# Design review: a minibinder against a Kaistia phage tail assembly protein

The target is a phage tail assembly protein from Kaistia: MSLGKKTKLPKKPTPPVAAFTDTRRPGVAAAEPNHRPVRLLELTVEERDELEPQQALVIDAVGRECFRGLTIAESLEFLTLRRLGLDNDDLNFLKLIQLGDLHEAAQKRFHAS

The starting binder has 63 residues in three helices: SELERIVREVRELHRAFDPAFERWLRENGLSEGTEYFFIRKHPEVLEKFRKLLRRYLEWKRRN

Modelled complex:
């Protein structure tokens, strides 16, 4: 029964995007007050403030936040490697460059469109 | 071994730019965690790491 009530911006997480492309948000009707099954990367406030304006983060089909162009496993590794920097794992640093190239390529493609 | 040489060259490259990175952080008031970003903004450094990455991937493909 559509209440037909269009409040300005529904505070109830009304995921029009879910209605837009898919039912990834089907459970919102039974929306637990807690949250939908979305798992975000454990970013610091600074990291999130740097990444979100670039639209570098996406939610995959399973509801997990990833770096654009990377799988969830690659995203978790990439985040860890970014935080470690250049200090320790020499081969891991090469992996950081590799994952960074994949992410950067996807970012360039996204922003060029 | 070739792998050990690759690892050593990565370490040497890191040491070579470390002072410039630390100065850059201080001059810009940036917190740590921007080392990756620093490298991405310096094409000569990035290219050297990519060259080492290619050597590693070729070695891995053969072994």
């Amino acid at each position: 029964m559509s209440l037909g009530k269009k409040t300005k911006l529904p505070k109830k997480p009304t995921p029009p995007v879910a209605a837009f492309t898919d039912t990834r948000r089907p459970g919102v009707a039974a929306a637990e007050p807690n949250h939908r099954p979305v798992r975000l990367l454990e970013l610091t406030v600074e990291e999130r403030d740097e990444l979100e304006p670039q639209q570098a983060l996406v939610i995959d089909a399973v509801g997990r936040e990833c770096f654009r162009g990377l799988t969830i496993a690659e995203s978790l590794e990439f985040l860890t490697l970014r935080r470690l920097g250049l200090d320790n794992d020499d081969l891991n640093f090469l992996k950081l460059i590799q994952l960074g190239d994949l992410h950067e390529a996807a970012q360039k493609r996204f922003h060029a469109s | 071994s070739e792998l050990e040489r690759i690892v050593r060259e990565v370490r040497e490259l890191h040491r070579a730019f470390d002072p410039a990175f630390e100065r850059w952080l201080r001059e810009n008031g940036l917190s740590e965690g921007t080392e990756y970003f620093f490298i991405r903004k310096h094409p000569e450094v990035l290219e050297k790491f990519r060259k080492l990455l290619r050597r590693y991937l070729e070695w891995k493909r053969r072994n």

The site combines a hydrophobic helical surface (target L91, F93, L94 and I97), the acidic side chains D90 and D101 at its ends, and a loop carrying L86. Binder helix 1 lies against the L86 and D90 end, while helices 2 and 3 extend across the hydrophobic surface to D101. None of these binders has been made or assayed, so every structure and outcome is computed.

## R to A at position 11, Y to F at 36, L to A at 53

Following these substitutions in the starting design, predicted binding is sharply reduced, and the mutant cannot be placed reliably on the target. In the parent, binder L53 rests on target L94, I97 and Q98, binder Y36 meets target F78, R82, L96 and G100, and binder R11 only grazes target D90. Lost leucine packing is a plausible cause, but the three effects cannot be separated.

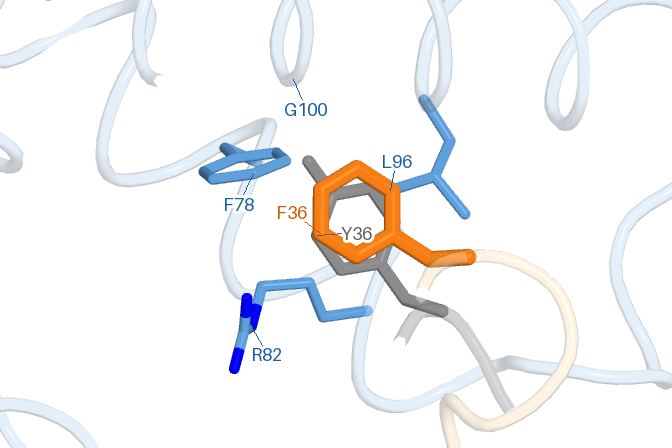
Y to F at position 36 beside target F78, R82, L96 and G100, with the old side chain gray, the new one orange and target residues blue. Throughout, dashed lines are the polar contacts of just the one model drawn; the text counts only contacts that most of the models share.

## R to E at position 40

If this substitution were made, binding would probably be severely compromised. Binder R40 forms a salt bridge with target D101 and hydrogen bonds to the backbone of I97 and G100. Glutamate cannot donate those bonds and would face a like charge, which may explain why no dependable binding mode emerges.

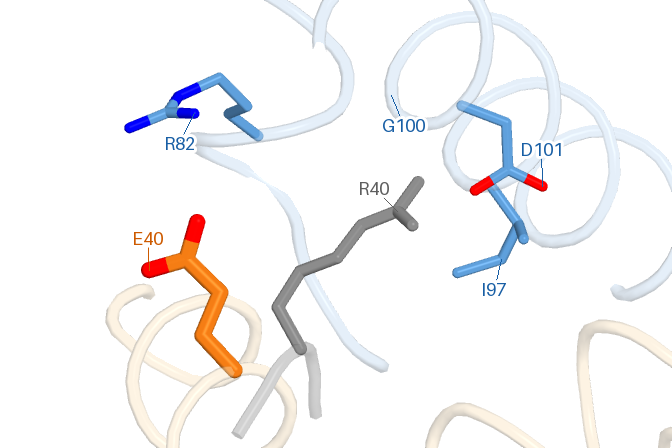
R to E at position 40, near target I97, G100 and D101.

## R to K at position 11, R to N at 40 and 50

Between this mutant and the parent, the predicted advantage lies heavily with the parent. Binder R40 and R50 both pair with target D101, and neutral asparagines can preserve neither salt bridge. That loss probably contributes, although the mutant has no trustworthy modelled complex and no substitution is isolated. The starting design remains the parent.

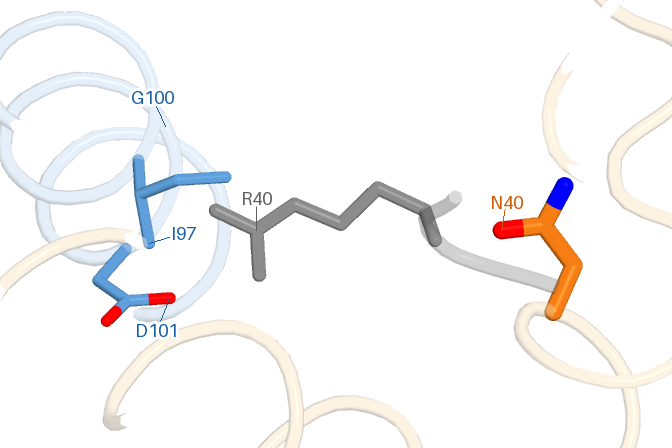
R to N at position 40, overlaid on the parent's pose near target I97, G100 and D101.

## H to K at position 14

For this substitution, the computed binding verdict is favorable. Binder H14 simply rests against target L86. Lysine keeps that contact, reaches target F93, hydrogen bonds to the N88 backbone and forms a salt bridge with D90. Its hydrocarbon stem and charged tip appear well matched to this mixed patch. The mutant becomes the parent.

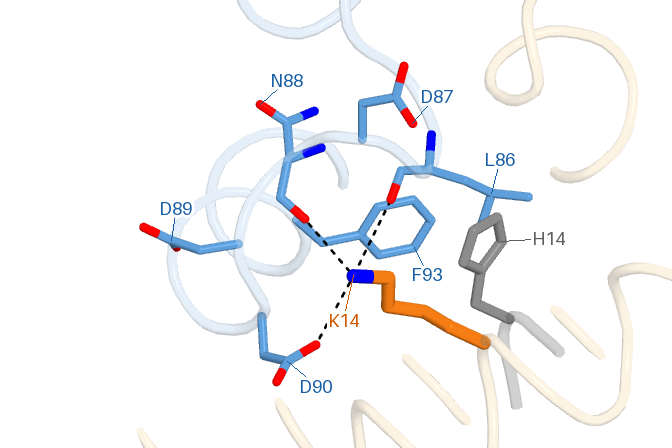
H to K at position 14, among target L86, N88, D90 and F93.

## R to E at position 40, with K14

Following this charge reversal, modelled binding is reduced. In this parent, binder R40 lies against target D101 and E104 and pairs with D101. Glutamate gives up the salt bridge and sits close to the negative E104, suggesting repulsion. Binder Y36 also loses its hydrogen bond to target E104. R40 stays.

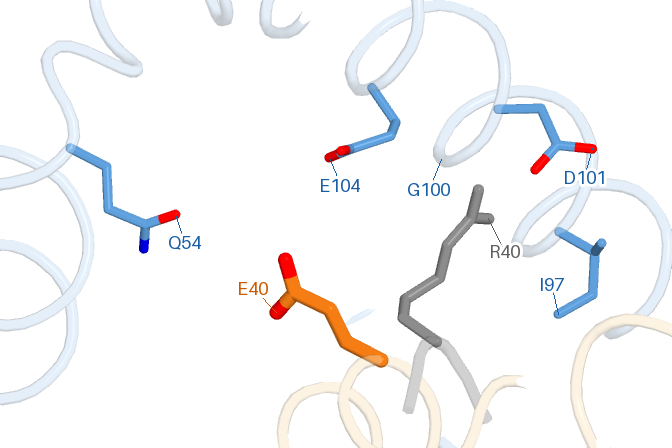
R to E at position 40, near target D101 and E104.

## E to Q at position 35

If this substitution were made, binding would probably be little affected. Either binder residue sits against target G85 and L86 and hydrogen bonds to the L86 backbone, so the negative charge seems unnecessary. The parent keeps E35.

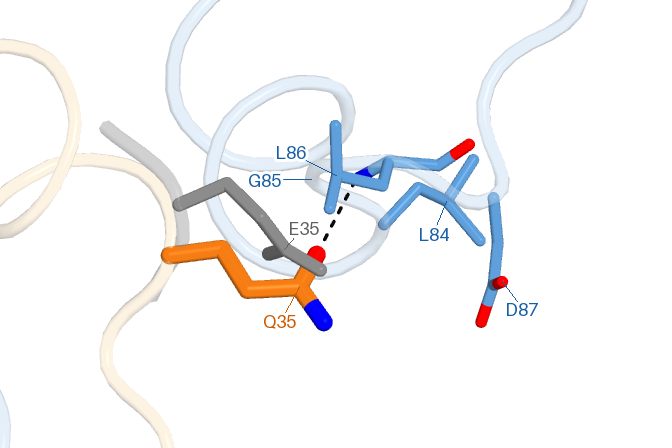
E to Q at position 35, beside target G85 and L86.

## D to R at position 18

Against the parent, the predicted binding advantage goes to the mutant. Both binder side chains touch target L86, but arginine adds a salt bridge with D87. Replacing an acid with a long, positive side chain plausibly suits this acidic loop. R18 joins K14 in the parent.

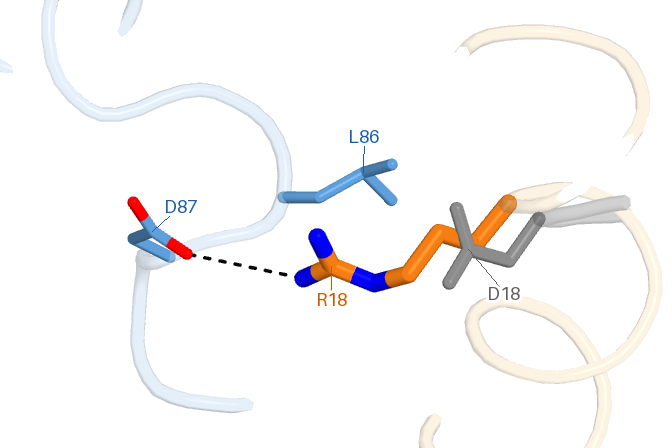
D to R at position 18, beside target L86 and D87.

## R to E at position 40, with K14 and R18

In this background, the computed verdict on the reversal is unfavorable. The salt bridge to target D101 disappears, and binder E40 lies against the like-charged target E104. The binder shifts: its R18 gains a hydrogen bond to the target L86 backbone, but its Y36 leaves target F78 and R82, and its F17 leaves target F93. The added charge pairs on helix 1 apparently do not make R40 expendable, and it is retained.

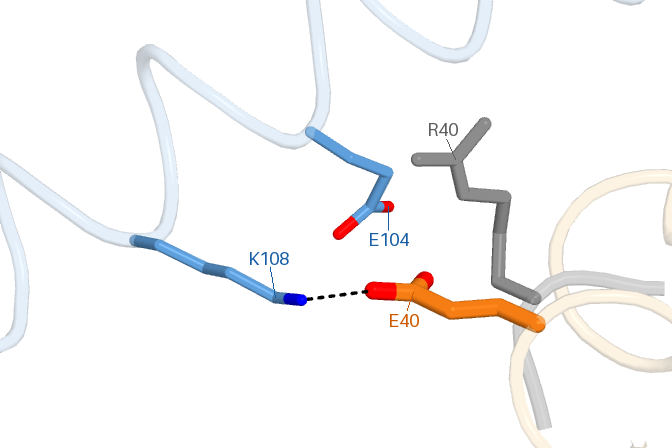
R to E at position 40 near target E104 and K108, with the parent overlaid on the new pose.

## F to D at position 49

Following this substitution, predicted binding is essentially unaltered. Aspartate still touches target F93 and I97, although a charge would normally suit such neighbors poorly. Binder F17 and L46 lose hydrophobic contacts, while binder V10 gains target F93 and binder R40 gains packing and a backbone hydrogen bond at target G100. These changes may offset each other. The parent keeps F49.

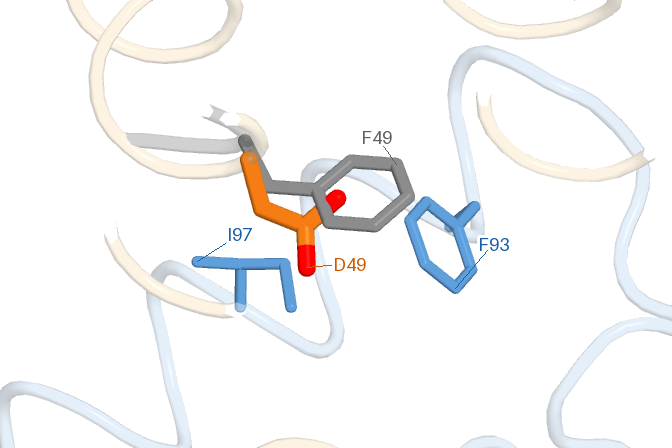
F to D at position 49 near target F93 and I97, with the parent overlaid on the new pose.

## L to M at position 52

If this substitution were made, binding would probably be greatly weakened. Binder L52 only brushes target L94, yet the mutant finds no convincing placement. The contacts do not explain this result. L52 stays.

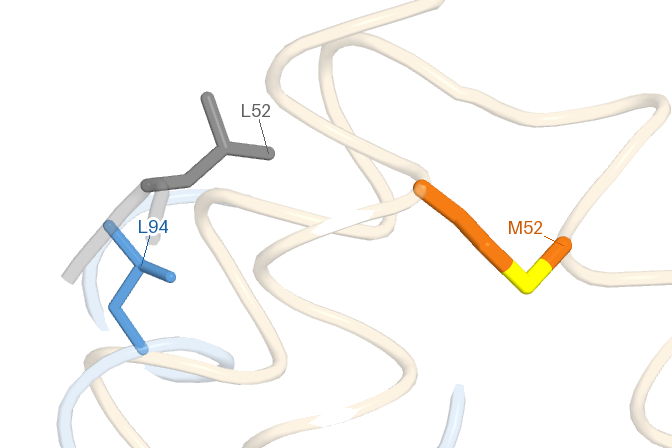
L to M at position 52, overlaid on the parent's pose near target L94.

## V to L at position 10, K to R at 14, L to F at 53

Compared with this mutant, the parent has a large predicted advantage. Binder L10 keeps valine's partners. Binder R14 retains target N88, D90 and F93 but loses L86, and binder F53 lacks leucine's contact with target I97. The binder shifts, also losing its F17 packing and the hydrogen bond from its E35 to the target L86 backbone. Added bulk may disturb the fit, though no single substitution can be blamed. None is kept.

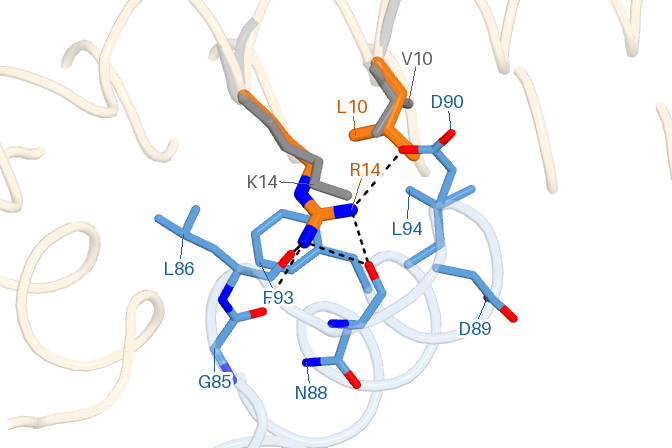
K to R at position 14 and V to L at 10 near target L86, N88, D90 and L94, with the parent overlaid on the new pose.

## E to S at position 35, F to V at 49, R to Y at 50

For this combination, the modelled binding verdict is unfavorable. Binder S35 keeps the hydrogen bond to target L86 but no longer packs against it, while binder V49 still meets target F93 and I97. Binder Y50 touches target I97 and D101, replacing the D101 salt bridge with a hydrogen bond. Binder F17, L46 and L53 also lose hydrophobic contacts. Thinner packing and the missing charge pair may both matter, and the parent stands.

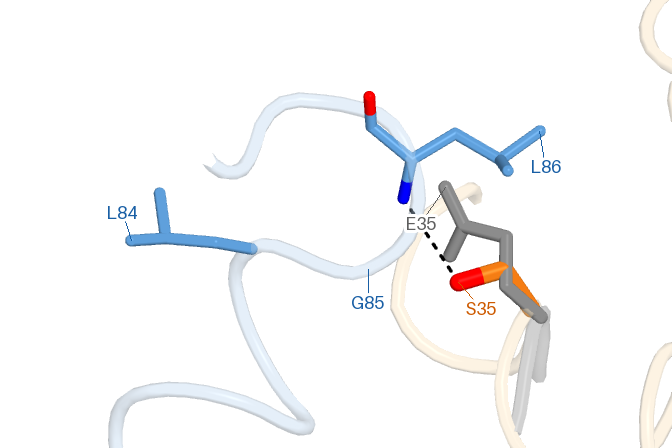
E to S at position 35, beside target L84, G85 and L86.

## F to A at position 21, T to F at 34, F to D at 37

Following these substitutions, predicted binding is enhanced. Binder positions 34 and 37 have no consistent partners in the parent. Now F34 lies across target E46, E47 and E50, and binder D37 forms a salt bridge with target R82. Binder L30 also reaches target E50, whereas binder A21 largely releases target L86 and binder F17 loses its packing. The broader footprint may explain the gain, but credit belongs to the group. All three are carried forward.

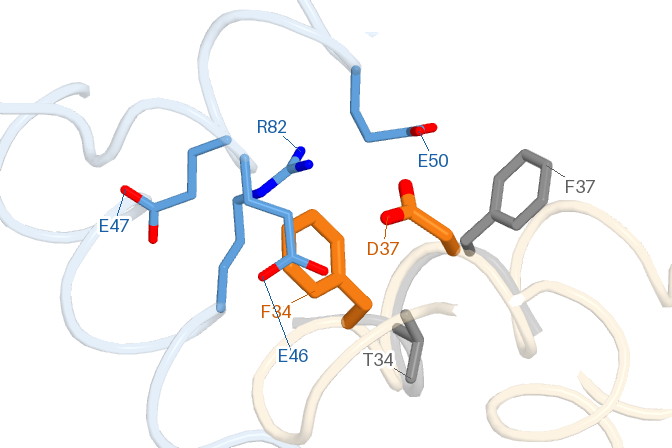
T to F at position 34 and F to D at 37, with target E46, E47, E50 and R82.

## V to I at position 7, F to S at 34, D to L at 37

If these substitutions were made, binding would probably stay about the same. Binder I7 keeps valine's contacts with target D90 and L91, and binder S34 scarcely reaches target E46. Binder L37 exchanges the salt bridge to target R82 for packing against target E50, which binder L30 leaves. Neither F34 nor D37 therefore looks indispensable, although compensation is possible. The parent is unchanged.

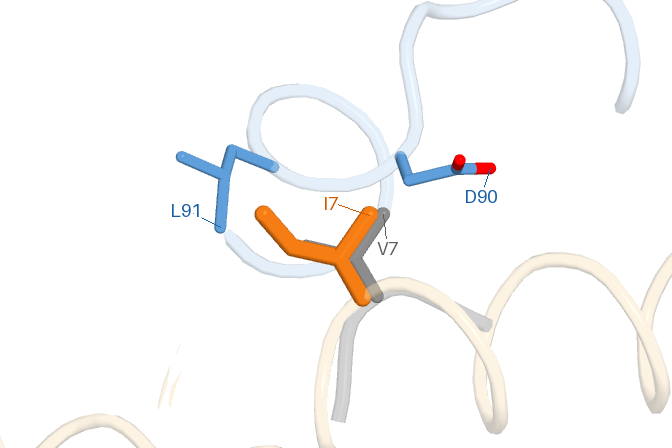
V to I at position 7, beside target D90 and L91.

## V to L at position 10

Mutant and parent tie in predicted binding. Both binder side chains cover target D90, F93 and L94. Nearby, binder R11 gains packing against target D90 as binder V7 leaves target L91. This tolerance suggests that the earlier loss with L10 involved R14, F53 or the combination, although the parent differs. V10 stays.

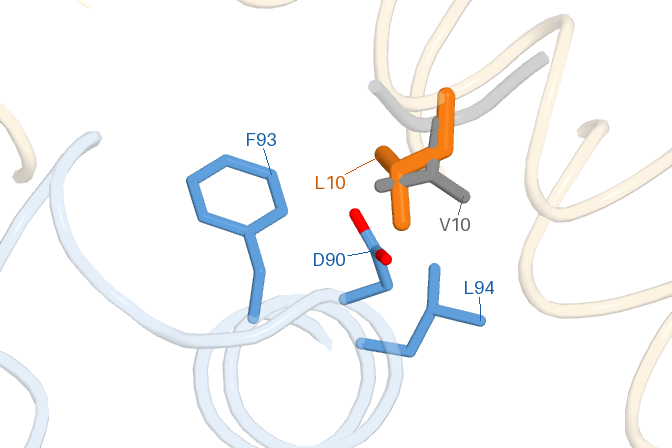
V to L at position 10, against target D90, F93 and L94.

## K to H at position 14

For this reversion, the computed binding verdict is strongly unfavorable. Histidine still touches target L86 and F93 but loses the N88 backbone hydrogen bond and the D90 salt bridge. The pairing of binder R18 with target D87 also disappears, as does some packing by binder V10 and L30. Lysine's charged tip thus seems to support the wider interface, and K14 is retained.

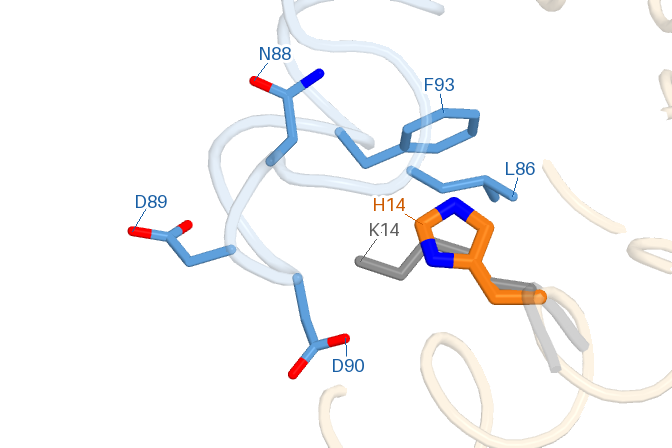
K to H at position 14, among target L86, N88, D90 and F93.

## L to Y at position 30

Following this loop substitution, modelled binding is much the same. Tyrosine keeps leucine's contact with target E50 and adds a hydrogen bond to it. That bond may earn little because water competes for the same groups. The parent keeps L30.

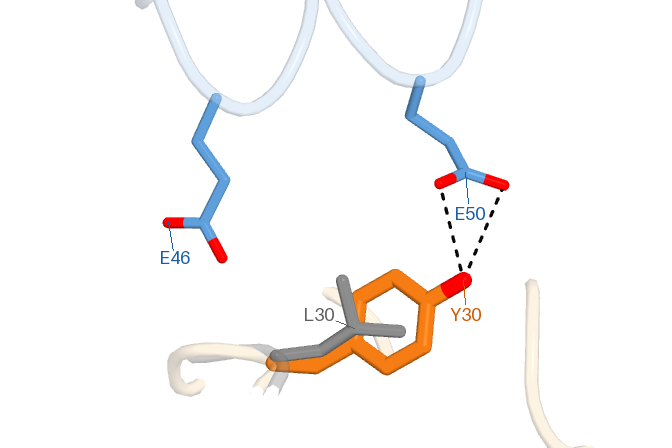
L to Y at position 30, near target E46 and E50.

## G to H at position 29

If this substitution were made, binding would probably be unaffected. Either binder residue makes only glancing contact with target E46, so the added ring appears to have little to engage. G29 stays.

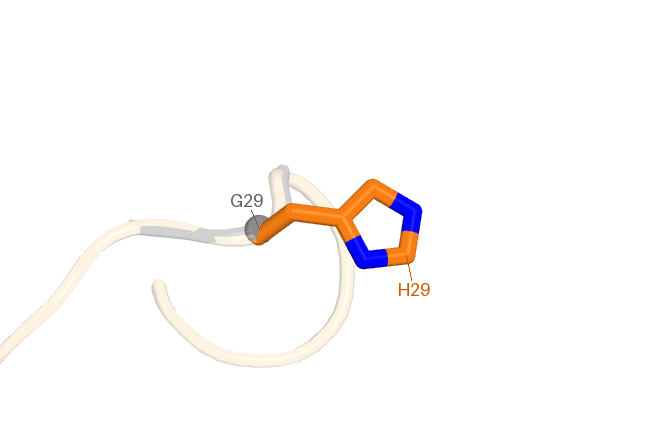
G to H at position 29, with no target residue close enough to draw.

## L to F at position 30

Against the parent, this mutant is a predicted tie. Phenylalanine rests on target E50 as leucine does, so a ring seems to add nothing here, with or without a hydroxyl. L30 is retained.

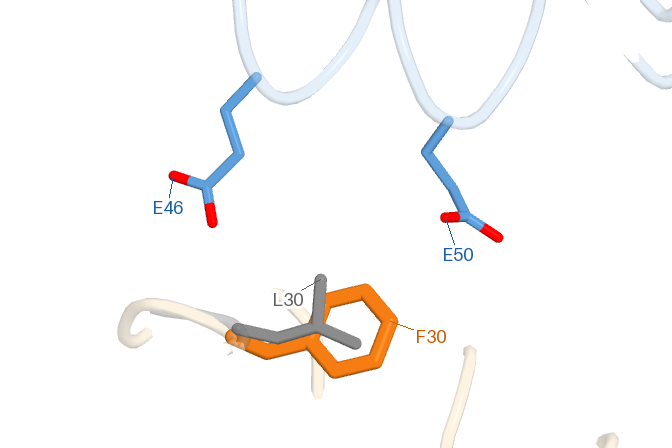
L to F at position 30, near target E46 and E50.

## The resulting design

The best design overall is: SELERIVREVRELKRAFRPAAERWLRENGLSEGFEYDFIRKHPEVLEKFRKLLRRYLEWKRRN

It carries H to K at position 14, D to R at 18, F to A at 21, T to F at 34 and F to D at 37. Its predicted binding is far better than that of the start, and its interface is modelled with confidence.

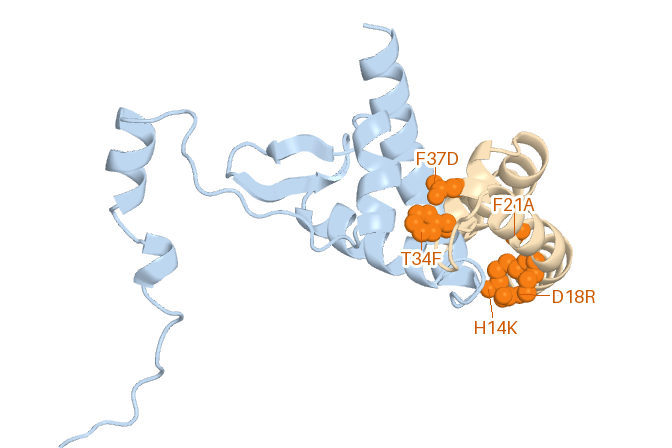
The final complex, with the target pale blue, the binder pale orange and side chains that differ from the start as orange spheres.

## What this target wants

The predictions favor positive charges at both ends of a hydrophobic center. At the target loop, binder position 14 prefers lysine, which combines packing with bonds to target N88 and D90, and position 18 prefers arginine to aspartate opposite target D87. At the other end, binder R40 and R50 pair with target D101. The evidence for R40 is firmer, since R50 changes only in combinations.

Between them, the models place binder V7, V10, I39, L46, F49, L53 and Y56 over target L91, F93, L94 and I97, with binder Y36 against target F78, R82 and L96. Nonpolar side chains are the natural choice, though position 49 tolerates even aspartate. Binder A21, F34 and D37 are favored as a set, while positions 10, 29, 30 and 35 accept the single substitutions tried without gain.

The predictions argue against glutamate at binder position 40, histidine at 14, methionine at 52, and enlarging 10, 14 and 53 together. Leucine is the safer choice at 53, since both combinations that replace it are predicted to bind far worse.